Interviewer: This site on an ACT domain-containing protein presents strands with backbone hydrogen bonds to satisfy, beside greasy patches and scattered charges. How does a 92-residue minibinder meet all of those at once?

The target sequence is: MNIFSVELKNQPGELAHFGEVLGQRGVNMELAGVTTGEHGTILFNASDEAAARTALEGAGIEFTERPALQVKCLDQAGEAGRIGRALANANVNIEGLLSVSICQGEVVFAVTVDKLEEARTALGEQVVG

The starting binder is: GPARIRFGLAAEFNGSDEEAMSLFAEAATDISRINDAAEAGATVKEIRKAVKDAKKRVKDSGVKNKKYVDSVLNQLDQLLEFLEFWIKERDS

Modelled complex:
């Protein structure tokens, strides 16, 4: 799966407007904004990535894509920390994450890393896609 | 049918540790519950309270890395802004 990245101005309503533009073009998504002061980035996941690309291109919105691992994290004390420690022990840097599925007792993160296959090996069965 | 849009939680790491992952996992759960409440018809007042409570949990988490804490608090503010917009459109 890919995480899409779009540069965002940190202004009121910017994230909602972005969601509306892509939603009107039929893109289902989970999105978040990471901001520092006046600027930030919209990160999003779309179930139909081709539709997302078409919608972004049609709207004239510049974007990038990065491959990500889907990592399951049990909602128990220490489980999220173990994921971070496992990657650190494998000398894998986490570059970004986005929550993409949440149900009672579990969170699934889309995680971008510098060493994708090493991360996959280090996390083992917690990688669900 | 109309597209579904949900607000999530994102992070950029400058090093990984148990503290950061635990903070983000708990915040993502709160954000999901807030999205669910909005989809179930919660009012803006109810959403504001839920966001305030989530922010208090983040502040009370004991996490010492202020960059991570501030990032999550900012994203909870963005969630509130996002949902206020959609609830106003829903109710208009």
């Amino acid at each position: 799966m890919n995480i899409f990245s779009v540069e965002l101005k940190n202004q009121p309503g910017e994230l909602a407007h972005f969601g509306e533009v892509l939603g009107q073009r039929g893109v289902n998504m989970e999105l978040a904004g990471v901001t520092t002061g006046e600027h930030g980035t919209i990160l999003f996941n779309a179930s139909d990535e081709a539709a997302a690309r078409t919608a972004l291109e049609g709207a004239g919105i510049e974007f990038t894509e990065r491959p990500a691992l889907q990592v399951k994290c049990l909602d128990q004390a220490g489980e999220a920390g173990r994921i971070g420690r496992a990657l650190a022990n494998a000398n894998v840097n986490i570059e970004g994450l986005l929550s993409v599925s949440i149900c009672q007792g579990e969170v699934v993160f889309a995680v971008t890393v510098d060493k994708l296959e090493e991360a996959r090996t280090a996390l083992g069965e917690q990688v669900v896609g | 049918g109309p597209a579904r849009i949900r607000f999530g939680l994102a992070a950029e790491f400058n090093g990984s540790d148990e503290e950061a992952m635990s903070l983000f996992a708990e915040a993502a759960t709160d954000i999901s519950r807030i999205n669910d409440a909005a989809e179930a018809g919660a009012t803006v007042k109810e959403i504001r309270k839920a966001v305030k409570d989530a922010k208090k949990r983040v502040k009370d988490s004991g996490v010492k890395n202020k960059k991570y804490v501030d990032s999550v608090l900012n994203q909870l503010d963005q969630l509130l802004e996002f949902l206020e917009f959609w609830i106003k459109e829903r109710d208009s």

Designer: It pairs two strands with the target's strands and rests its first and third helices on the neighbouring surfaces. All structures and binding outcomes here are computed, and only experiments could confirm them. Each step mutates the parent sequence, meaning the best binder so far.

Interviewer: Take R6Y/W86S. R6, in the first strand, pairs its backbone with target M29 and L31, while W86, in the third helix, has no lasting contact. Real talk, is this bad news for binding?

Designer: Yes, predicted binding suffers. Y6 keeps the pairing and touches target E30, but contacts with target L97, V34 and P12 drop away elsewhere. Either mutation could be responsible.

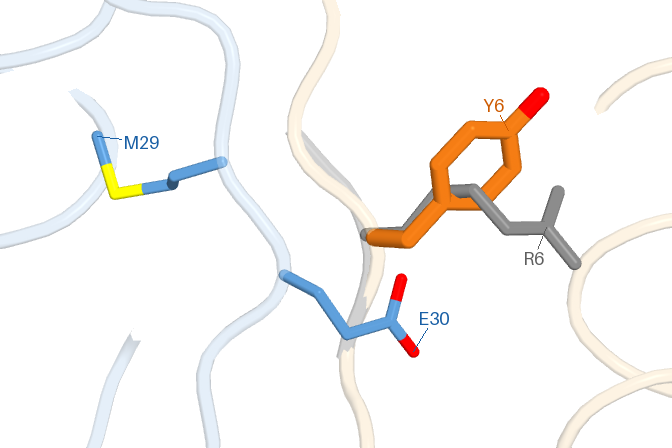
R6Y beside target M29 and E30, with the old side chain gray, the new one orange and target residues blue. In every panel, a dashed line is a polar contact in that particular model; the text counts only contacts that most of the models share.

Interviewer: E81, in the third helix, touches target P12 and hydrogen-bonds to the backbone of target G13. Does E81D bind less or more avidly than the parent sequence?

Designer: About equally avidly, by prediction, so the parent sequence stays. The shorter aspartate loses both contacts, which suggests they contribute little.

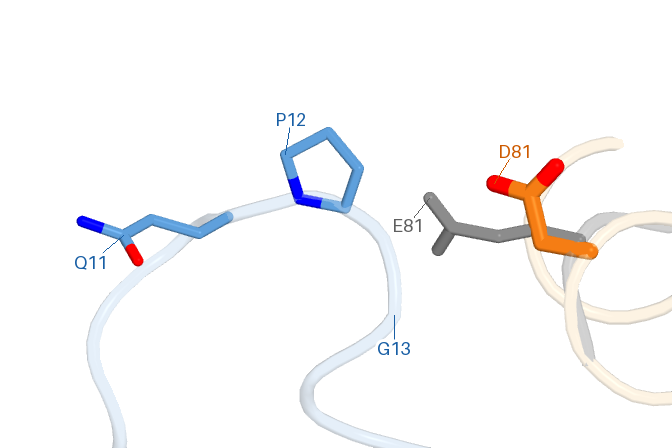
E81D beside target Q11, P12 and G13.

Interviewer: A10, in the second strand, rests against target L43. True or false: A10E would outperform the parent sequence.

Designer: False, it is predicted to underperform. E10 adds contact with target T35, but the binder shifts and its R6 loses both backbone bonds. A larger, charged side chain probably fits here only at the expense of strand pairing.

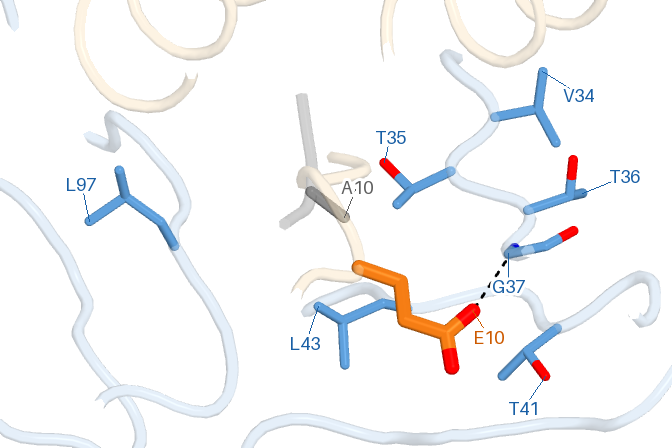
A10E with target V34, T35, L43 and L97.

Interviewer: M21, in the first helix, lies against target A80 and I83. Is M21Y bad news?

Designer: Yes, predicted binding suffers badly, and no reliable bound arrangement emerges. That leaves no contacts to interpret, though a rigid ring may be too bulky where flexible methionine fits.

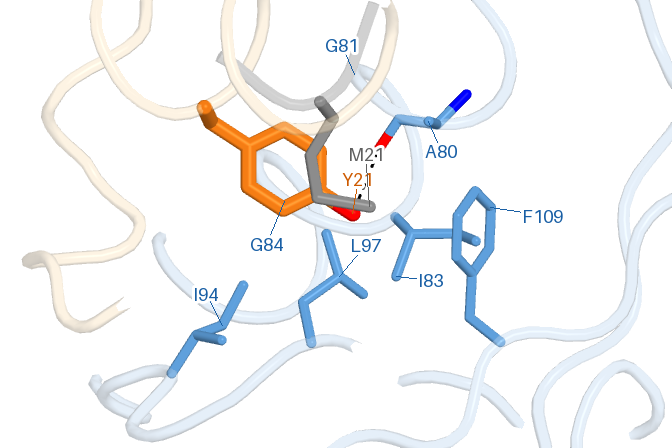
M21Y with target A80, I83, I94 and L97.

Interviewer: In the first helix, A25 touches target F109, and in the third, N74 grazes target T35. Does A25K/N74G bind less or more avidly?

Designer: About equally avidly in the model, so neither is kept. K25 forms a salt bridge with target D75, bonds to the backbone of target G105 and adds packing on target C73, A80 and V107, while G74 makes no stable contact. The cost of burying lysine, or of putting glycine in a helix, may cancel those gains.

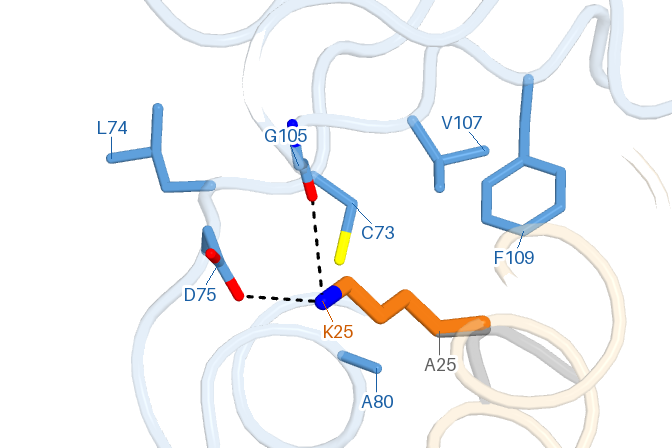
A25K with target C73, D75, G105, V107 and F109.

Interviewer: Back to binder E81, which meets target P12 and G13. True or false: E81K would outperform the parent sequence.

Designer: False, it is predicted to do far worse, and the binder cannot be placed with confidence. Since aspartate gives up those contacts harmlessly, the charge reversal is the likelier cause, though no specific contact shows why.

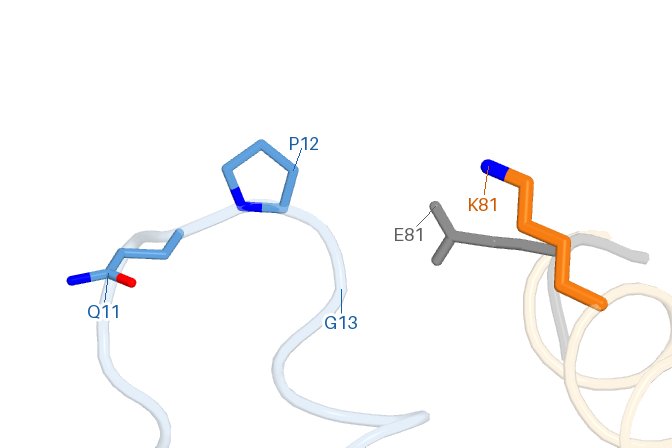
E81K beside target Q11, P12 and G13.

Interviewer: F24, in the first helix, leans on target L97. Frankly, is F24W bad news?

Designer: Yes, modelled binding weakens. W24 only brushes that leucine, and contacts with target F109 and G84 are lost elsewhere. The larger ring probably disturbs how the helix sits.

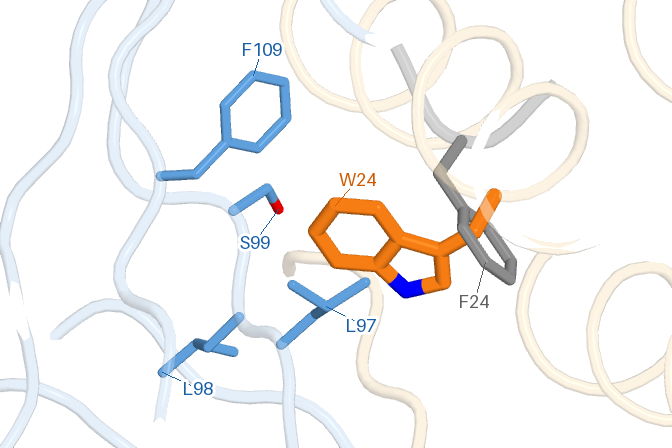
F24W with target L97, L98, S99 and F109.

Interviewer: L9, in the second strand, hydrogen-bonds through its backbone to target S99. May I ask whether L9Y binds less or more avidly?

Designer: Less avidly, the prediction says. Y9 loses those bonds and merely skims target A32 and L97 through S99. The bulkier side chain seems to pull its own backbone away from its partner.

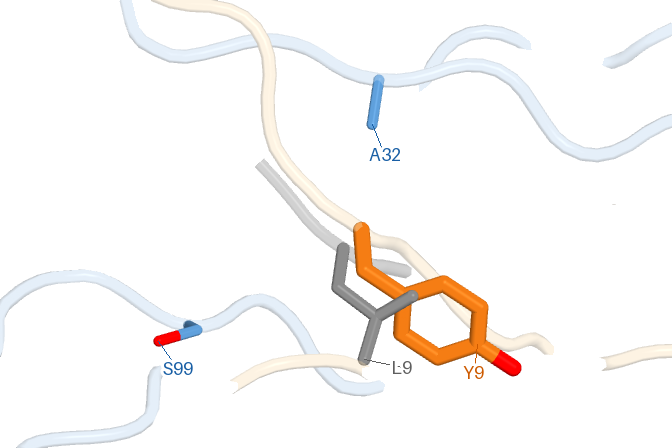
L9Y with target A32 and S99.

Interviewer: T29, in the first helix, is in faint contact with target D75, I102 and V107. True or false: T29I would bind better.

Designer: False, the two roughly tie in the prediction, and threonine stays. I29 sits more firmly against target D75 and V107, but covering a carboxylate with a greasy group may offset the added packing.

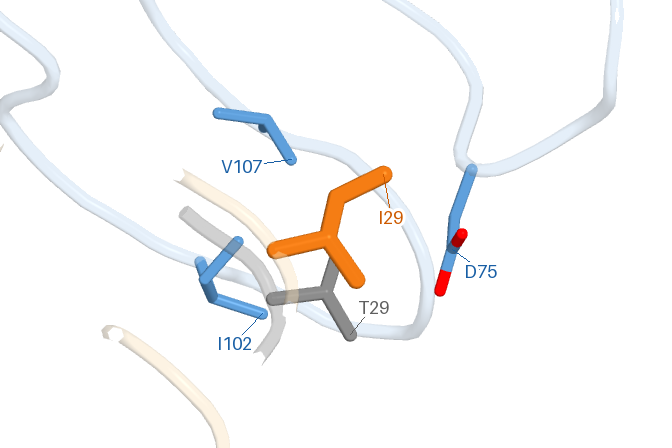
T29I with target D75, I102 and V107.

Interviewer: G8, in the loop between the binder's strands, shares a backbone hydrogen bond with target L31. Is G8A bad news?

Designer: No, good news: predicted binding rises, and G8A joins the parent sequence. A8 keeps the bond and nestles against target E30 and L31, while binder F24 gains contacts with target L98, S99 and F109. The methyl group probably fills a small gap and may also steady the loop.

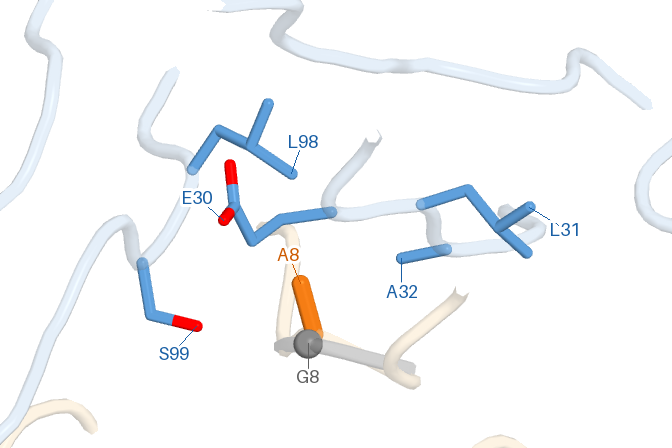
G8A with target E30, L31, A32, L98 and S99.

Interviewer: I5, in the first strand, contacts target G19, G23 and M29, and S22, in the first helix, grazes target G78 and G81. Does I5V/S22D bind less or more avidly?

Designer: More avidly, as computed, and both carry forward. V5 keeps its hold on target G19 and M29, while D22 meets target G78 and hydrogen-bonds to the backbone of target G81. Binder F82 also reaches target L31. The new bond may anchor the helix, but the two mutations' effects cannot be separated.

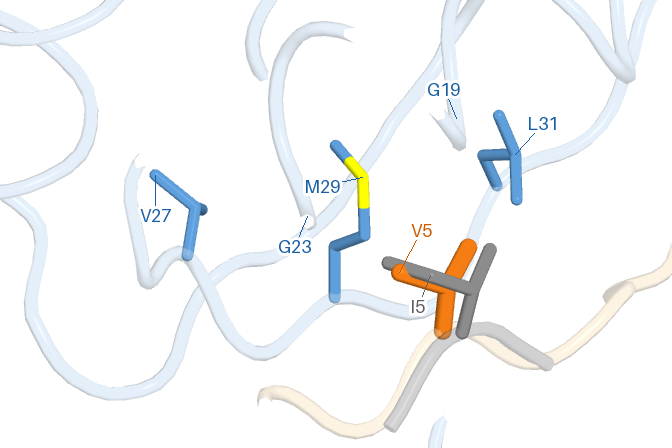
I5V with target G19, G23 and M29.

Interviewer: Among the binder's loop residues, A3 touches target G23, G26 and V27, and S16 touches and hydrogen-bonds to target G84. True or false: A3G/S16N would outperform the parent sequence.

Designer: False, a near tie is predicted, so neither is kept. G3 trades its packing for a backbone bond to target G23, and N16 adds bonds to the backbone of target V92 and I94. However, binder N14 and G15 lose their bonds to target N93, so the exchanges plausibly balance out.

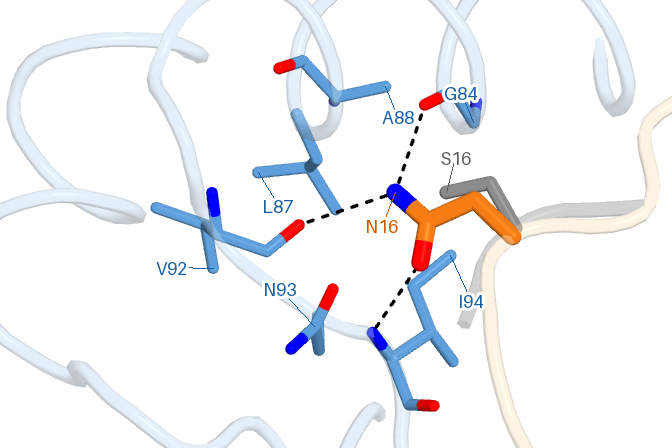
S16N with target G84, A88, V92, N93 and I94.

Interviewer: R4, in the first strand, bonds through its backbone to target N28 and M29. Real talk, is R4F bad news?

Designer: Yes, binding is expected to suffer. F4 keeps only the bond to target M29, and contacts with target V27 and L31 fade elsewhere. The ring gains no packing and may nudge this end of the strand out of position.

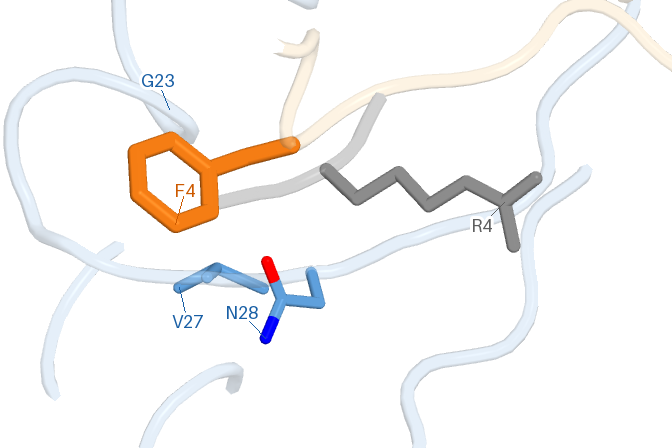
R4F with target G23, V27 and N28.

Interviewer: A8 sits against target E30 and L31, and loop residue N14 hydrogen-bonds to target N93. Does A8R/N14Q bind less or more avidly?

Designer: Far less avidly in the model. R8 gains a salt bridge with target E30 and a bond to the backbone of target V100, while Q14 loses touch with the target. Crowding by arginine or the lost bond could outweigh those gains, but the contacts alone don't explain so large a drop.

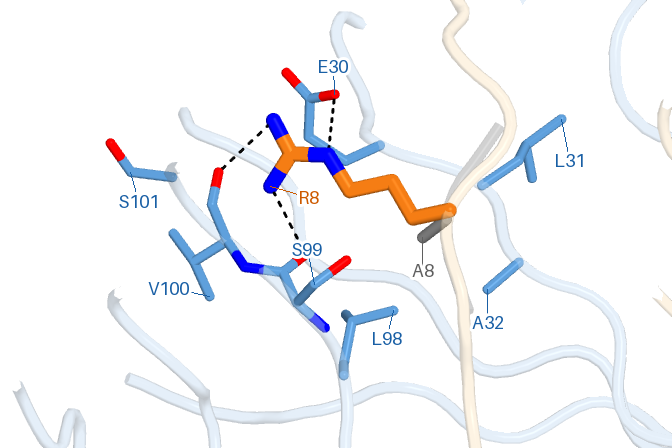
A8R with target E30, L31, S99 and V100.

Interviewer: A8 starts from those same contacts, and D22 engages target G78 and G81. True or false: A8L/D22E would outperform the parent sequence.

Designer: False, it is predicted to fall far short. L8 touches target L98 but loses the backbone bond to target L31, while E22 still bonds to target G81 and leaves target G78. Leucine may be too large for this spot, as arginine may be, although each comes with a second mutation.

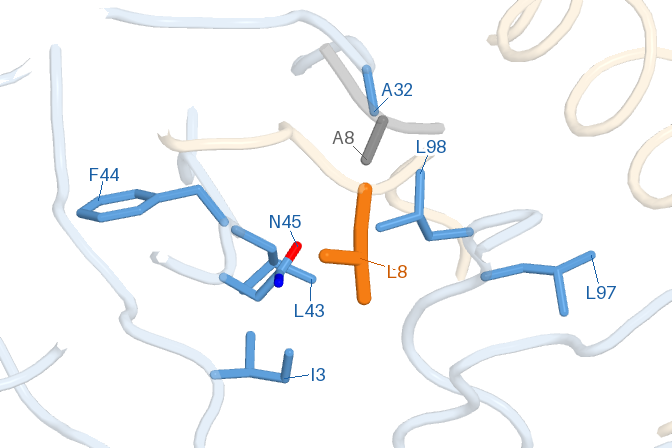
A8L, with the old binder laid onto the new pose, near target A32, L43, L97 and L98.

Interviewer: F13, in the second strand, rests on target I94 and L97 and pairs its backbone with target E95. Is F13L bad news?

Designer: No, predicted binding rises, and F13L enters the parent sequence. L13 keeps the pairing and the contact with target I94, and now leans on target E95 instead of L97. Binder Q78 also picks up target L15. The smaller hydrophobic side chain may settle more easily against this strand.

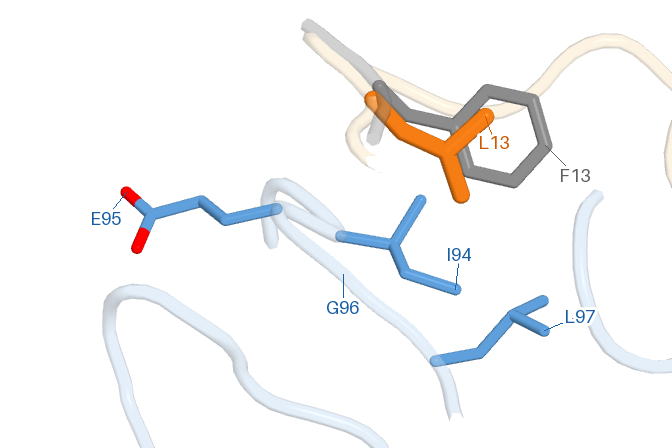
F13L with target I94, E95, G96 and L97.

Interviewer: G15, in the loop after that strand, makes backbone hydrogen bonds to target N93 and I94. Does G15S bind less or more avidly?

Designer: Less avidly, by prediction. S15 loses both bonds, and its neighbours N14 and S16 lose theirs to target N93 and G84, although S16 finds other contacts. The loop probably needs a backbone shape that glycine adopts more readily.

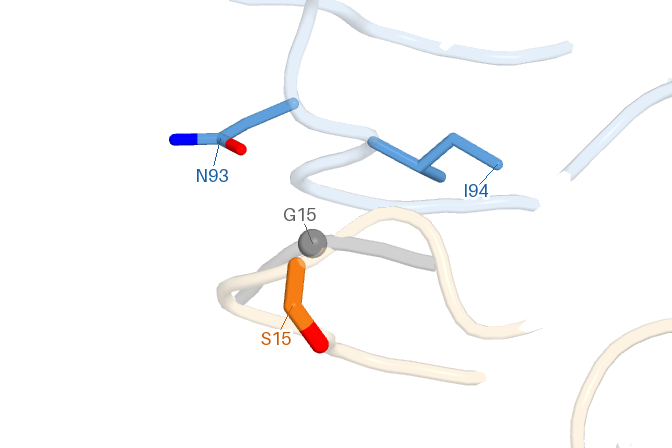
G15S beside target N93 and I94.

Interviewer: Which design comes out best overall?

Designer: The one carrying I5V/G8A/F13L/S22D. It is predicted to bind far better than the starting design, with a confidently modelled interface.

Its sequence is: GPARVRFALAAELNGSDEEAMDLFAEAATDISRINDAAEAGATVKEIRKAVKDAKKRVKDSGVKNKKYVDSVLNQLDQLLEFLEFWIKERDS

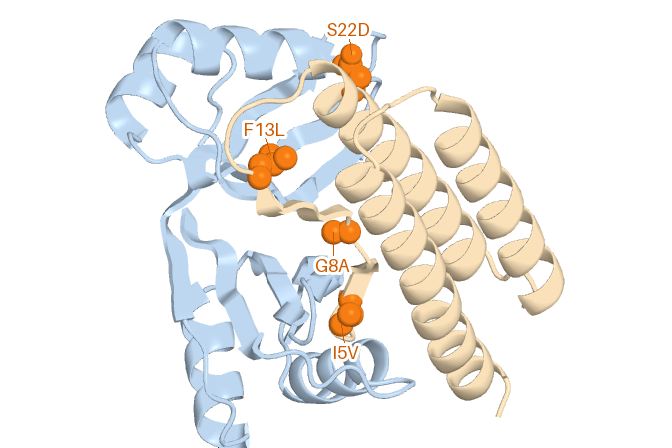
The whole final complex, with the target pale blue, the binder pale orange and side chains that differ from the start as orange spheres.

Interviewer: So what does this target want from a binder?

Designer: The predictions favor intact backbone pairing, from binder positions 4, 6 and 8 to target M29 and L31, and from positions 9, 11, 13 and 15 to target S99, L97, E95 and I94. Along that stretch they prefer modest side chains: alanine at 8 and 10, leucine at 9 and 13, and glycine at 15. Valine at 5 and aspartate at 22 are favored as a pair.

From the helices, binder M21 and F24 cover the hydrophobic patch around target L97, binder F82 and F85 cover target A16, and binder E18 forms a salt bridge with target R85. Either acidic residue serves at binder position 81.

The predictions argue against lysine at 81, glutamate at 10, new or larger aromatic rings at 4, 9, 21 and 24, and probably long side chains at 8. Extra contacts alone do not ensure better predicted binding, so the side chains to prefer are those that fit while leaving the backbone bonds in place.